Designing a helical binder for a Sphingorhabdus phasin

A long, mostly helical site poses a problem of matching chemistry along its length. On this target, a phasin family protein from Sphingorhabdus, nonpolar side chains lie among polar and charged ones, and a binder has to cover the former while leaving the latter a partner or access to water. All structures and binding outcomes described here are computed, and none has been measured.

Target sequence: MTDTVKATAEKATEFFADVREKASEATEKGKKFAADAVEFNKANVEAIVEAGKIVAKGAQEMGKTNIEFAKKNFEDAQVAVKELTAVKSPTDFVKLQGELARKGFDTAVAQGSKNTEAMVKLVNEMFQPISNRIAATTELFKKAA

Starting binder sequence: KKKKKKRRKEWVKAAVKLQKKIYKEMMKSLARSVRRTRRRLRDDDDEGSEVLVDFVDGGLKAVAESFLSFHFKILLITLKIILNN

Backbone model:
Amino acid sequence: MTDTVKATAEKATEFFADVREKASEATEKGKKFAADAVEFNKANVEAIVEAGKIVAKGAQEMGKTNIEFAKKNFEDAQVAVKELTAVKSPTDFVKLQGELARKGFDTAVAQGSKNTEAMVKLVNEMFQPISNRIAATTELFKKAA
Amino acid sequence: KKKKKKRRKEWVKAAVKLQKKIYKEMMKSLARSVRRTRRRLRDDDDEGSEVLVDFVDGGLKAVAESFLSFHFKILLITLKIILNN
């Protein structure tokens, strides 16, 4: 009888220890999952914020450059009007206007090309943090499979 | 009176000829610039480039159209000043 009571007590003690260990393991797995989910969401928010900062900075720089270009265009237009109204003949007018128009066109196309290249660069730069999050999401789903 | 009317006709004729010449030259130059830019972007890029190339074409066309409008305004202003002297 004493041996039977002792064996039963030992099995009960082992059972409760096993239950406690399994509960602890489930708790740690839950904590790790929650921590991973928080970090994943934080990384996604940070990527969105970074992309937004890249866009805002690029738009500000493009805006500044275009305002400076517009100011120069108005100044050049004022000079052009003075020069064109000083000519004495239709032949001289055509020659001078043609030269000013060609110069102005080349300048405008150059600025347009700069704006286009800046836009392409801006899109590529903002896409980088988004692409990194797509790759991280893909790896997460692979692990879950 | 008659002399002034003849002067106005000469200046208007010169301005119309100039506008036609500039429009023609700019459209040719724009076409070359668009082709060059499209070729450069396609050589450097992968799947996203087609949308960006179309954006480039529209942007350069808009720049050319804006400049033509600006040039026409300058032409009208200078003619008005010259012909009112």
């Amino acid at each position: 009888m004493t041996d039977t009571v002792k064996a039963t007590a030992e099995k009960a003690t082992e059972f409760f220890a096993d239950v406690r260990e399994k509960a602890s393991e489930a708790t740690e797995k839950g904590k790790k999952f929650a921590a991973d989910a928080v970090e994943f969401n934080k990384a996604n928010v940070e990527a969105i914020v970074e992309a937004g900062k890249i866009v805002a900075k690029g738009a500000q720089e493009m805006g500044k450059t275009n305002i400076e270009f517009a100011k120069k265009n108005f100044e050049d237009a004022q000079v052009a009007v003075k020069e064109l109204t000083a000519v004495k003949s239709p032949t001289d007018f055509v020659k001078l206007q043609g030269e000013l128009a060609r110069k102005g066109f080349d300048t405008a196309v150059a600025q347009g090309s700069k704006n286009t290249e800046a836009m392409v660069k801006l899109v590529n730069e903002m896409f980088q943090p988004i692409s990194n999050r797509i790759a991280a999401t893909t790896e997460l789903f692979k692990k879950a499979a | 009176k008659k002399k002034k009317k003849k002067r106005r006709k000469e200046w208007v004729k010169a301005a119309v000829k100039l506008q036609k010449k500039i429009y023609k030259e700019m459209m040719k130059s724009l076409a070359r610039s668009v082709r060059r830019t499209r070729r450069r972007l396609r050589d450097d890029d992968d799947e996203g480039s087609e949308v960006l190339v179309d954006f480039v074409d529209g942007g350069l066309k808009a720049v050319a159209e804006s400049f033509l409008s600006f040039h026409f305004k300058i032409l009208l202003i200078t003619l008005k000043i010259i012909l009112n002297n």

The binder has 85 residues, with two helices joined by a loop. The site runs from around the target's Pro90 and Phe93, past Phe105, to Glu117 and Asn124. Each variant is made from the best design so far and compared with it, and its swaps are carried forward only if it does better.

The swap W11F, in the binder's first helix, is computed to be unfavorable. Trp11 lies against the target's loop residues Val87, Lys88 and Ser89, and against Pro90 and Phe93 beyond them. With phenylalanine, no reliable bound arrangement emerges. The smaller ring probably cannot cover the same patch.

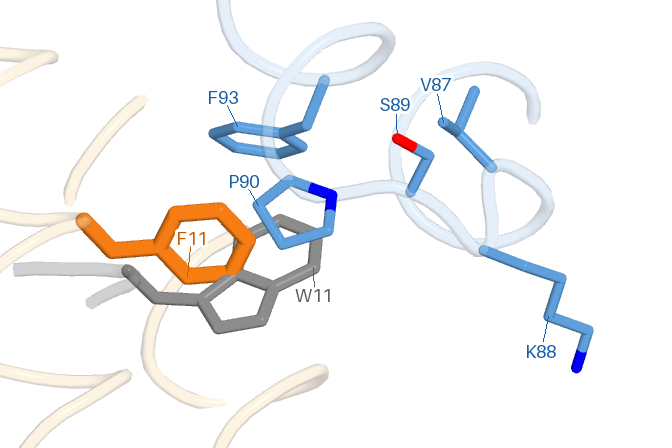
W11F beside target Val87, Lys88, Ser89, Pro90 and Phe93, with the old side chain in gray, the new one in orange and the target's residues in blue. Only one of the repeated predictions is pictured each time, with dashes for its possible hydrogen bonds; some don't hold up in repeat predictions, and the text doesn't count them.

With L60W, in the second helix, predicted affinity decreases. The binder's Leu60 only grazes target Val109, Gly112 and Ser113, and the tryptophan variant cannot be placed with confidence. Light contact, it seems, need not mean there is room for a large ring.

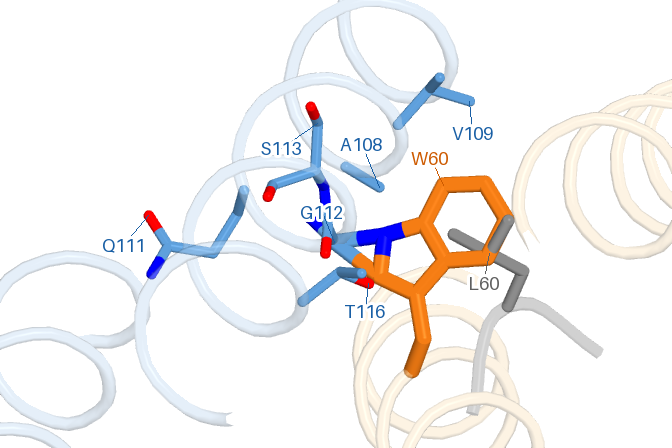
L60W with target residues including Val109, Gly112, Ser113 and Thr116.

The modelled interface deteriorates with A14F. Ala14, in the binder's first helix, sits just within reach of target Pro90 and Val94. Phenylalanine may crowd them, although the variant's position on the target is too uncertain to show a clash.

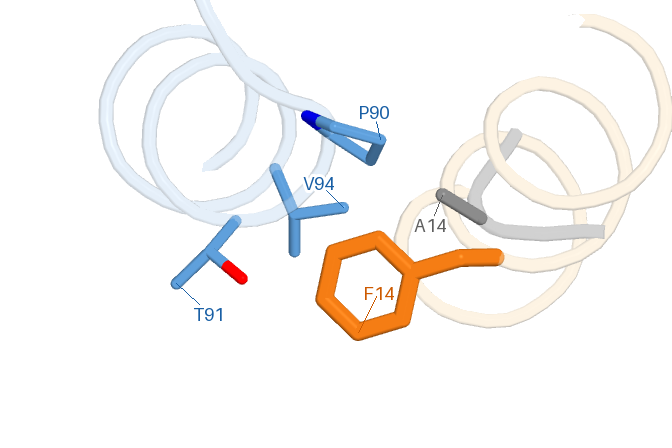
A14F laid onto the earlier design's pose, with target Pro90, Thr91 and Val94.

Combining E25Q and L60M decreases predicted affinity. Glu25, in the binder's first helix, forms a salt bridge with target Arg102, and glutamine lacks the necessary charge. Methionine puts a more flexible chain where Leu60 brushes target Val109, Gly112 and Ser113. The complex becomes uncertain, and neither swap can be blamed alone.

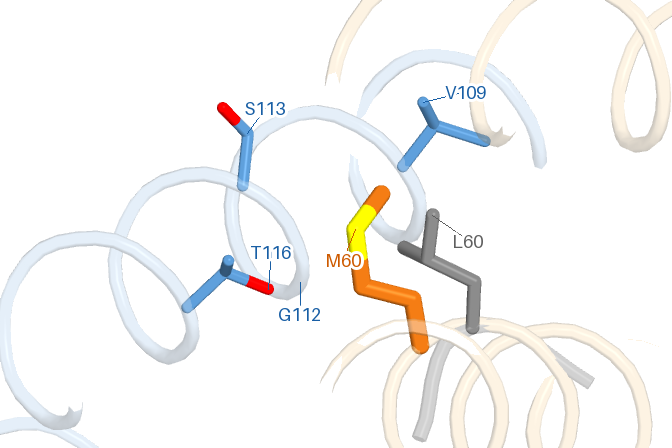
L60M with target Val109, Gly112, Ser113 and Thr116.

With L52S, in the second helix, the modelled interface improves. Leu52 rests against target Val120, which serine hardly reaches. New contacts appear on the binder's first helix, however: Thr37 and Arg40 hydrogen-bond to target Ser113, and Leu41 meets target Glu117. The smaller residue may let that helix settle closer, so that a local loss buys a wider gain. L52S is carried forward.

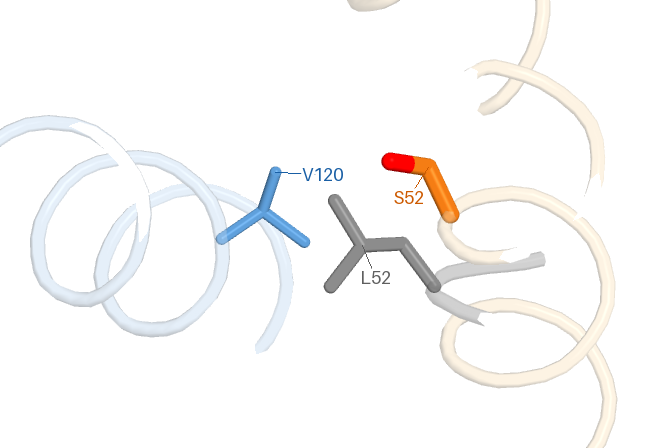
L52S beside target Val120.

The first-helix swap S33R is computed to be unfavorable. Arginine makes fuller contact with target Val109 than serine does, but the binder's Arg40 loses its hydrogen bond to target Ser113, and both Arg40 and Leu41 stop packing against target Glu117. The added bulk plausibly props this stretch of helix away from the target.

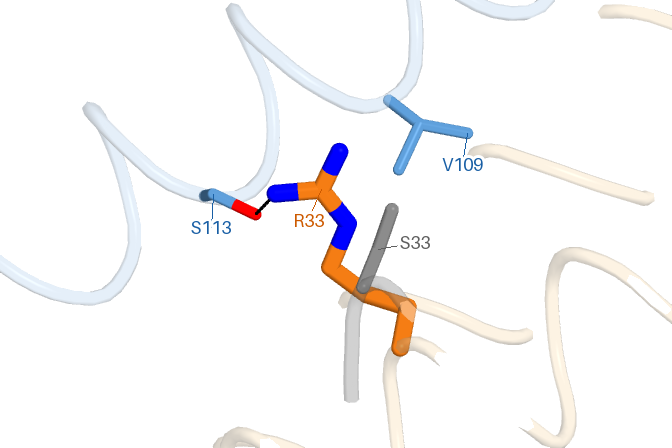
S33R with target Val109 and Ser113.

When A64G and T78I are made together in the second helix, predicted affinity decreases sharply. Beforehand, Ala64 touches target Phe105, and Thr78 lies against target Val81, Leu84 and Thr85. Afterward there is no dependable placement. Glycine removes a methyl group and tends to loosen helices, while isoleucine removes a hydroxyl and adds bulk, so either could be responsible.

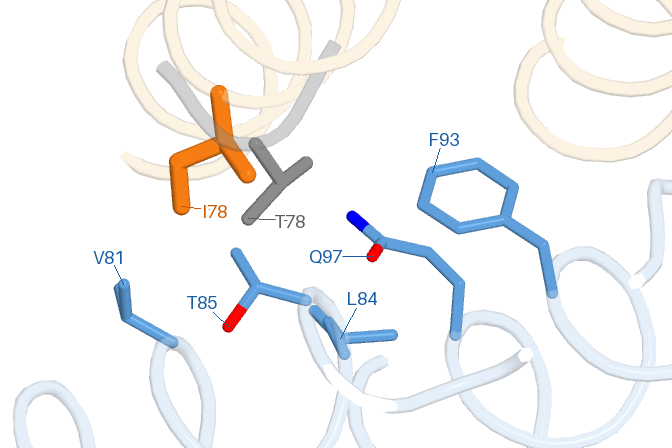
T78I laid onto the earlier design's pose, with target Val81, Leu84, Thr85, Phe93 and Gln97.

The pair M26L and I82F is computed to be strongly favorable. In the first helix, Leu26 keeps methionine's contact with target Phe105 and exchanges Ala101 for Arg102. Near the end of the second helix, Ile82 touches target Thr85 and Phe93, whereas Phe82 reaches Lys88, Pro90 and Phe93. Proline and phenylalanine both offer surfaces that suit an aromatic ring.

The binder's Trp11 also moves from target Val87, Lys88 and Ser89 to Val94, while its Gln19 gains a hydrogen bond to the backbone of that valine and contact with target Gln97. The credit cannot be divided between the swaps, and both join the best design so far.

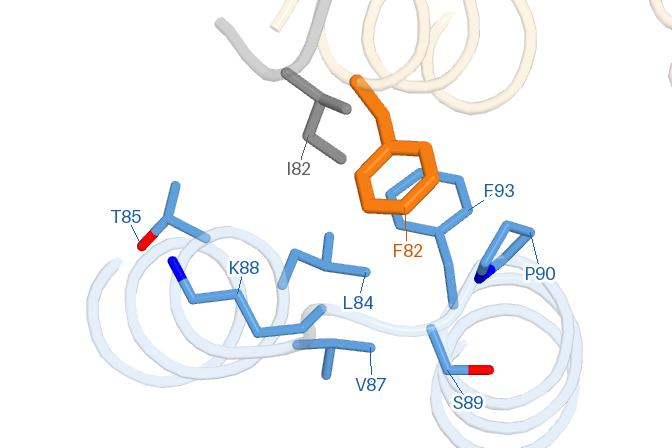
I82F with target residues including Thr85, Lys88, Pro90 and Phe93.

With A64W, the modelled interface deteriorates greatly. The binder's Ala64 already meets target Phe105 with only a methyl group, and the tryptophan variant finds no convincing fit. The helices probably approach too closely here to admit an indole ring.

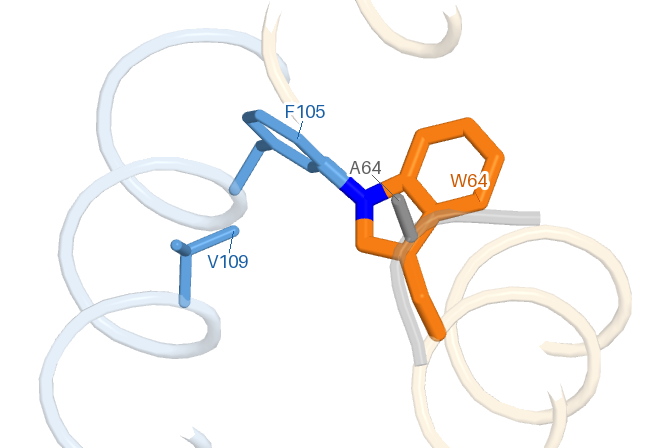
A64W with target Phe105 and Val109.

A variant carrying A14Y and T78S is computed to be strongly unfavorable. In the best design so far, Ala14 has no consistent target contact, while Thr78 now rests on target Phe93 and hydrogen-bonds to Gln97. The variant's binding geometry is unresolved, so this result alone cannot separate added bulk at one position from lost bulk at the other.

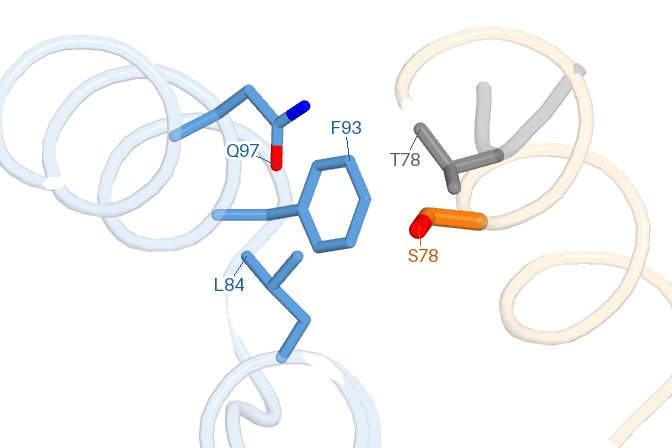
T78S with target Leu84, Phe93 and Gln97.

With T78S alone, predicted affinity decreases steeply, and again the complex is uncertain. This swap is therefore enough to cause a large loss without A14Y. Serine retains a hydroxyl that could bond to target Gln97, but lacks threonine's methyl group. That methyl may pack against target Phe93 or help orient the hydroxyl.

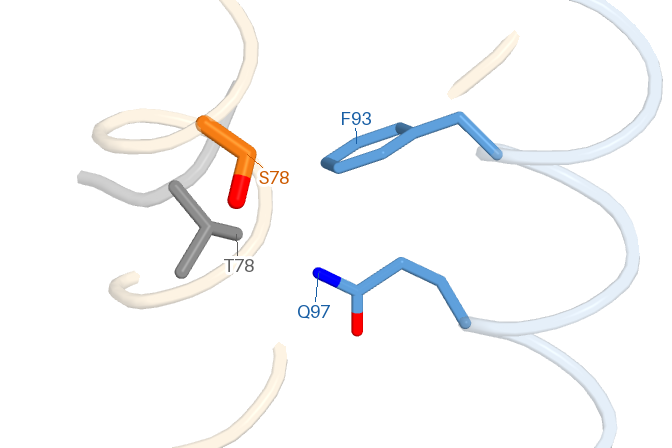
T78S laid onto the earlier design's pose, with target Phe93 and Gln97.

The charge reversal K6E leaves predicted affinity essentially unchanged. Neither lysine nor glutamate engages the target steadily from this position early in the first helix. A distant contact appears between binder Asp44 and target Lys121 without a clear benefit, and Lys6 stays.

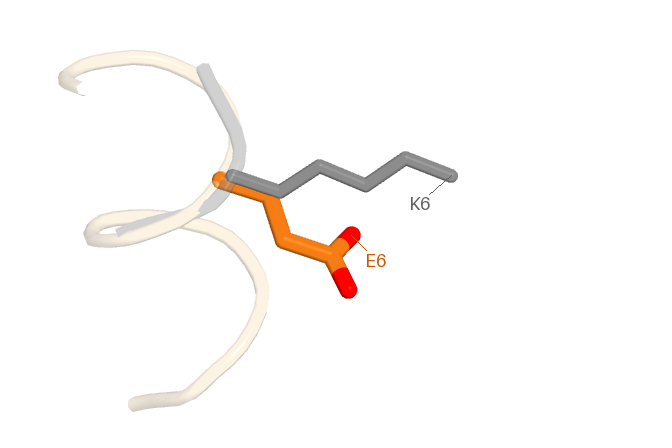
K6E, with no target residue close enough to be drawn.

In the binder's loop, D46G is computed to be highly unfavorable. Asp46 hydrogen-bonds to target Asn124, whereas glycine makes no lasting contact, and a hydrogen bond gained between binder Arg40 and target Ser113 does not compensate. In this version of the loop, losing touch with the target while gaining flexibility may be costly.

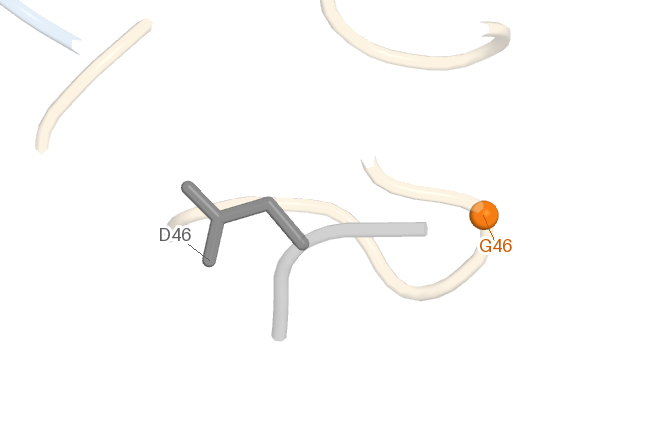
D46G with the old binder laid onto the new pose and no target residue close enough to be drawn.

With F82A, the modelled interface deteriorates severely. Alanine keeps none of the ring's contacts with target Lys88, Pro90 and Phe93. The losses spread: binder Trp11 leaves target Val94, Gln19 stops packing against target Gln97, and the binder's His71 loses its hydrogen bond to that glutamine's backbone. This single swap suggests that Phe82 anchors the surrounding interface.

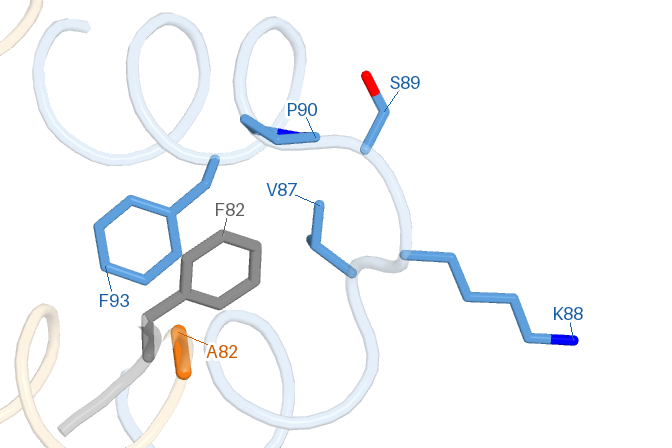
F82A with target Val87, Lys88, Ser89, Pro90 and Phe93.

The loop swap D46T is computed to be about neutral. Threonine gives up the hydrogen bond to target Asn124 and only skims that residue and Val120. Neither the bond nor the negative charge appears essential, which makes flexibility a likelier explanation for the glycine result. Asp46 is retained.

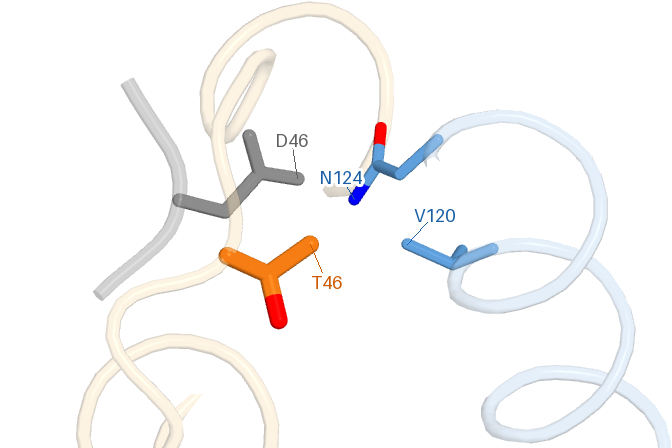
D46T with target Val120 and Asn124.

Together, D45G and L75F increase predicted affinity. Binder position 45, in the loop, has no steady contact before or after, and position 75, in the second helix, lies against target Gln97 with either side chain. The gains appear beside the new glycine: binder Asp44 and Asp46 pack against target Lys121, and Asp46 makes a backbone hydrogen bond to target Asn124. Glycine may let the loop turn more comfortably, and phenylalanine may cover the glutamine better, but their effects are not separated. Both swaps are kept.

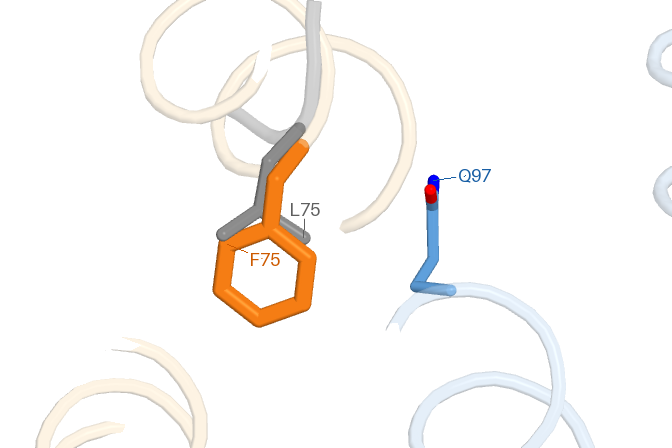
L75F beside target Gln97.

Made in this new background, D46G leaves the modelled interface about as good as before. Glycine loses aspartate's packing against target Lys121 and the backbone hydrogen bond to Asn124, which it now only brushes. The contacts do not explain why this costs so little. Perhaps the neighboring Gly45 has changed what the loop needs, since the same swap was so damaging earlier. Asp46 stays.

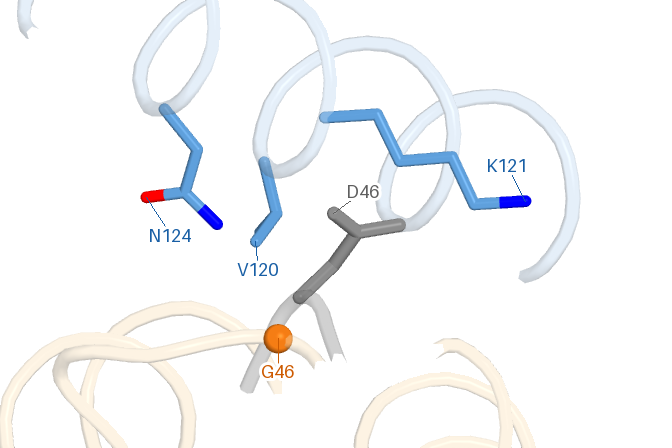
D46G with target Val120, Lys121 and Asn124.

The best design overall carries M26L, D45G, L52S, L75F and I82F. Its predicted affinity is far higher than that of the starting binder, and its interface is modelled with confidence.

Final binder sequence: KKKKKKRRKEWVKAAVKLQKKIYKELMKSLARSVRRTRRRLRDDGDEGSEVSVDFVDGGLKAVAESFLSFHFKIFLITLKIFLNN

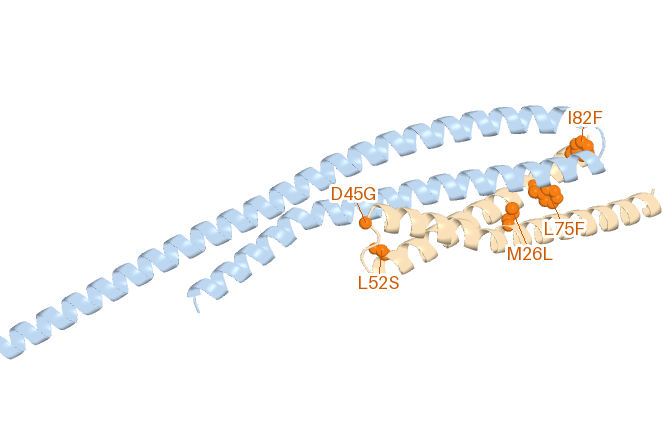
The whole final complex, with the target in pale blue, the binder in pale orange and side chains that differ from the start as orange spheres.

The predictions favor a binder with large aromatic residues around the target's Pro90: Phe82 against target Val87 through Pro90 and Phe93, and Trp11 against target Pro90 and Val94. Nearby they favor threonine at binder position 78, which combines packing on target Phe93 with a hydrogen bond to Gln97, a residue also met by the binder's Gln19, His71 and Phe75. In the middle of the site, target Phe105 is surrounded by the binder's nonpolar Leu26, Leu30, Phe67 and Leu68 and its small Ala64, although most of these are not tested individually.

At the other end, the favored design is more polar. Binder Thr37 hydrogen-bonds to target Ser113, and binder Arg40 and Asp44 form salt bridges with target Glu117 and Lys121, respectively. Serine is preferred to leucine at binder position 52. The predictions argue against shrinking binder residues 11, 78 or 82, and against the bulky replacements tried alone at 14, 33, 60 and 64. Glycine at 46 is tolerated only in the design that already has Gly45 and Phe75, so a loop swap needs to be judged within the sequence that carries it.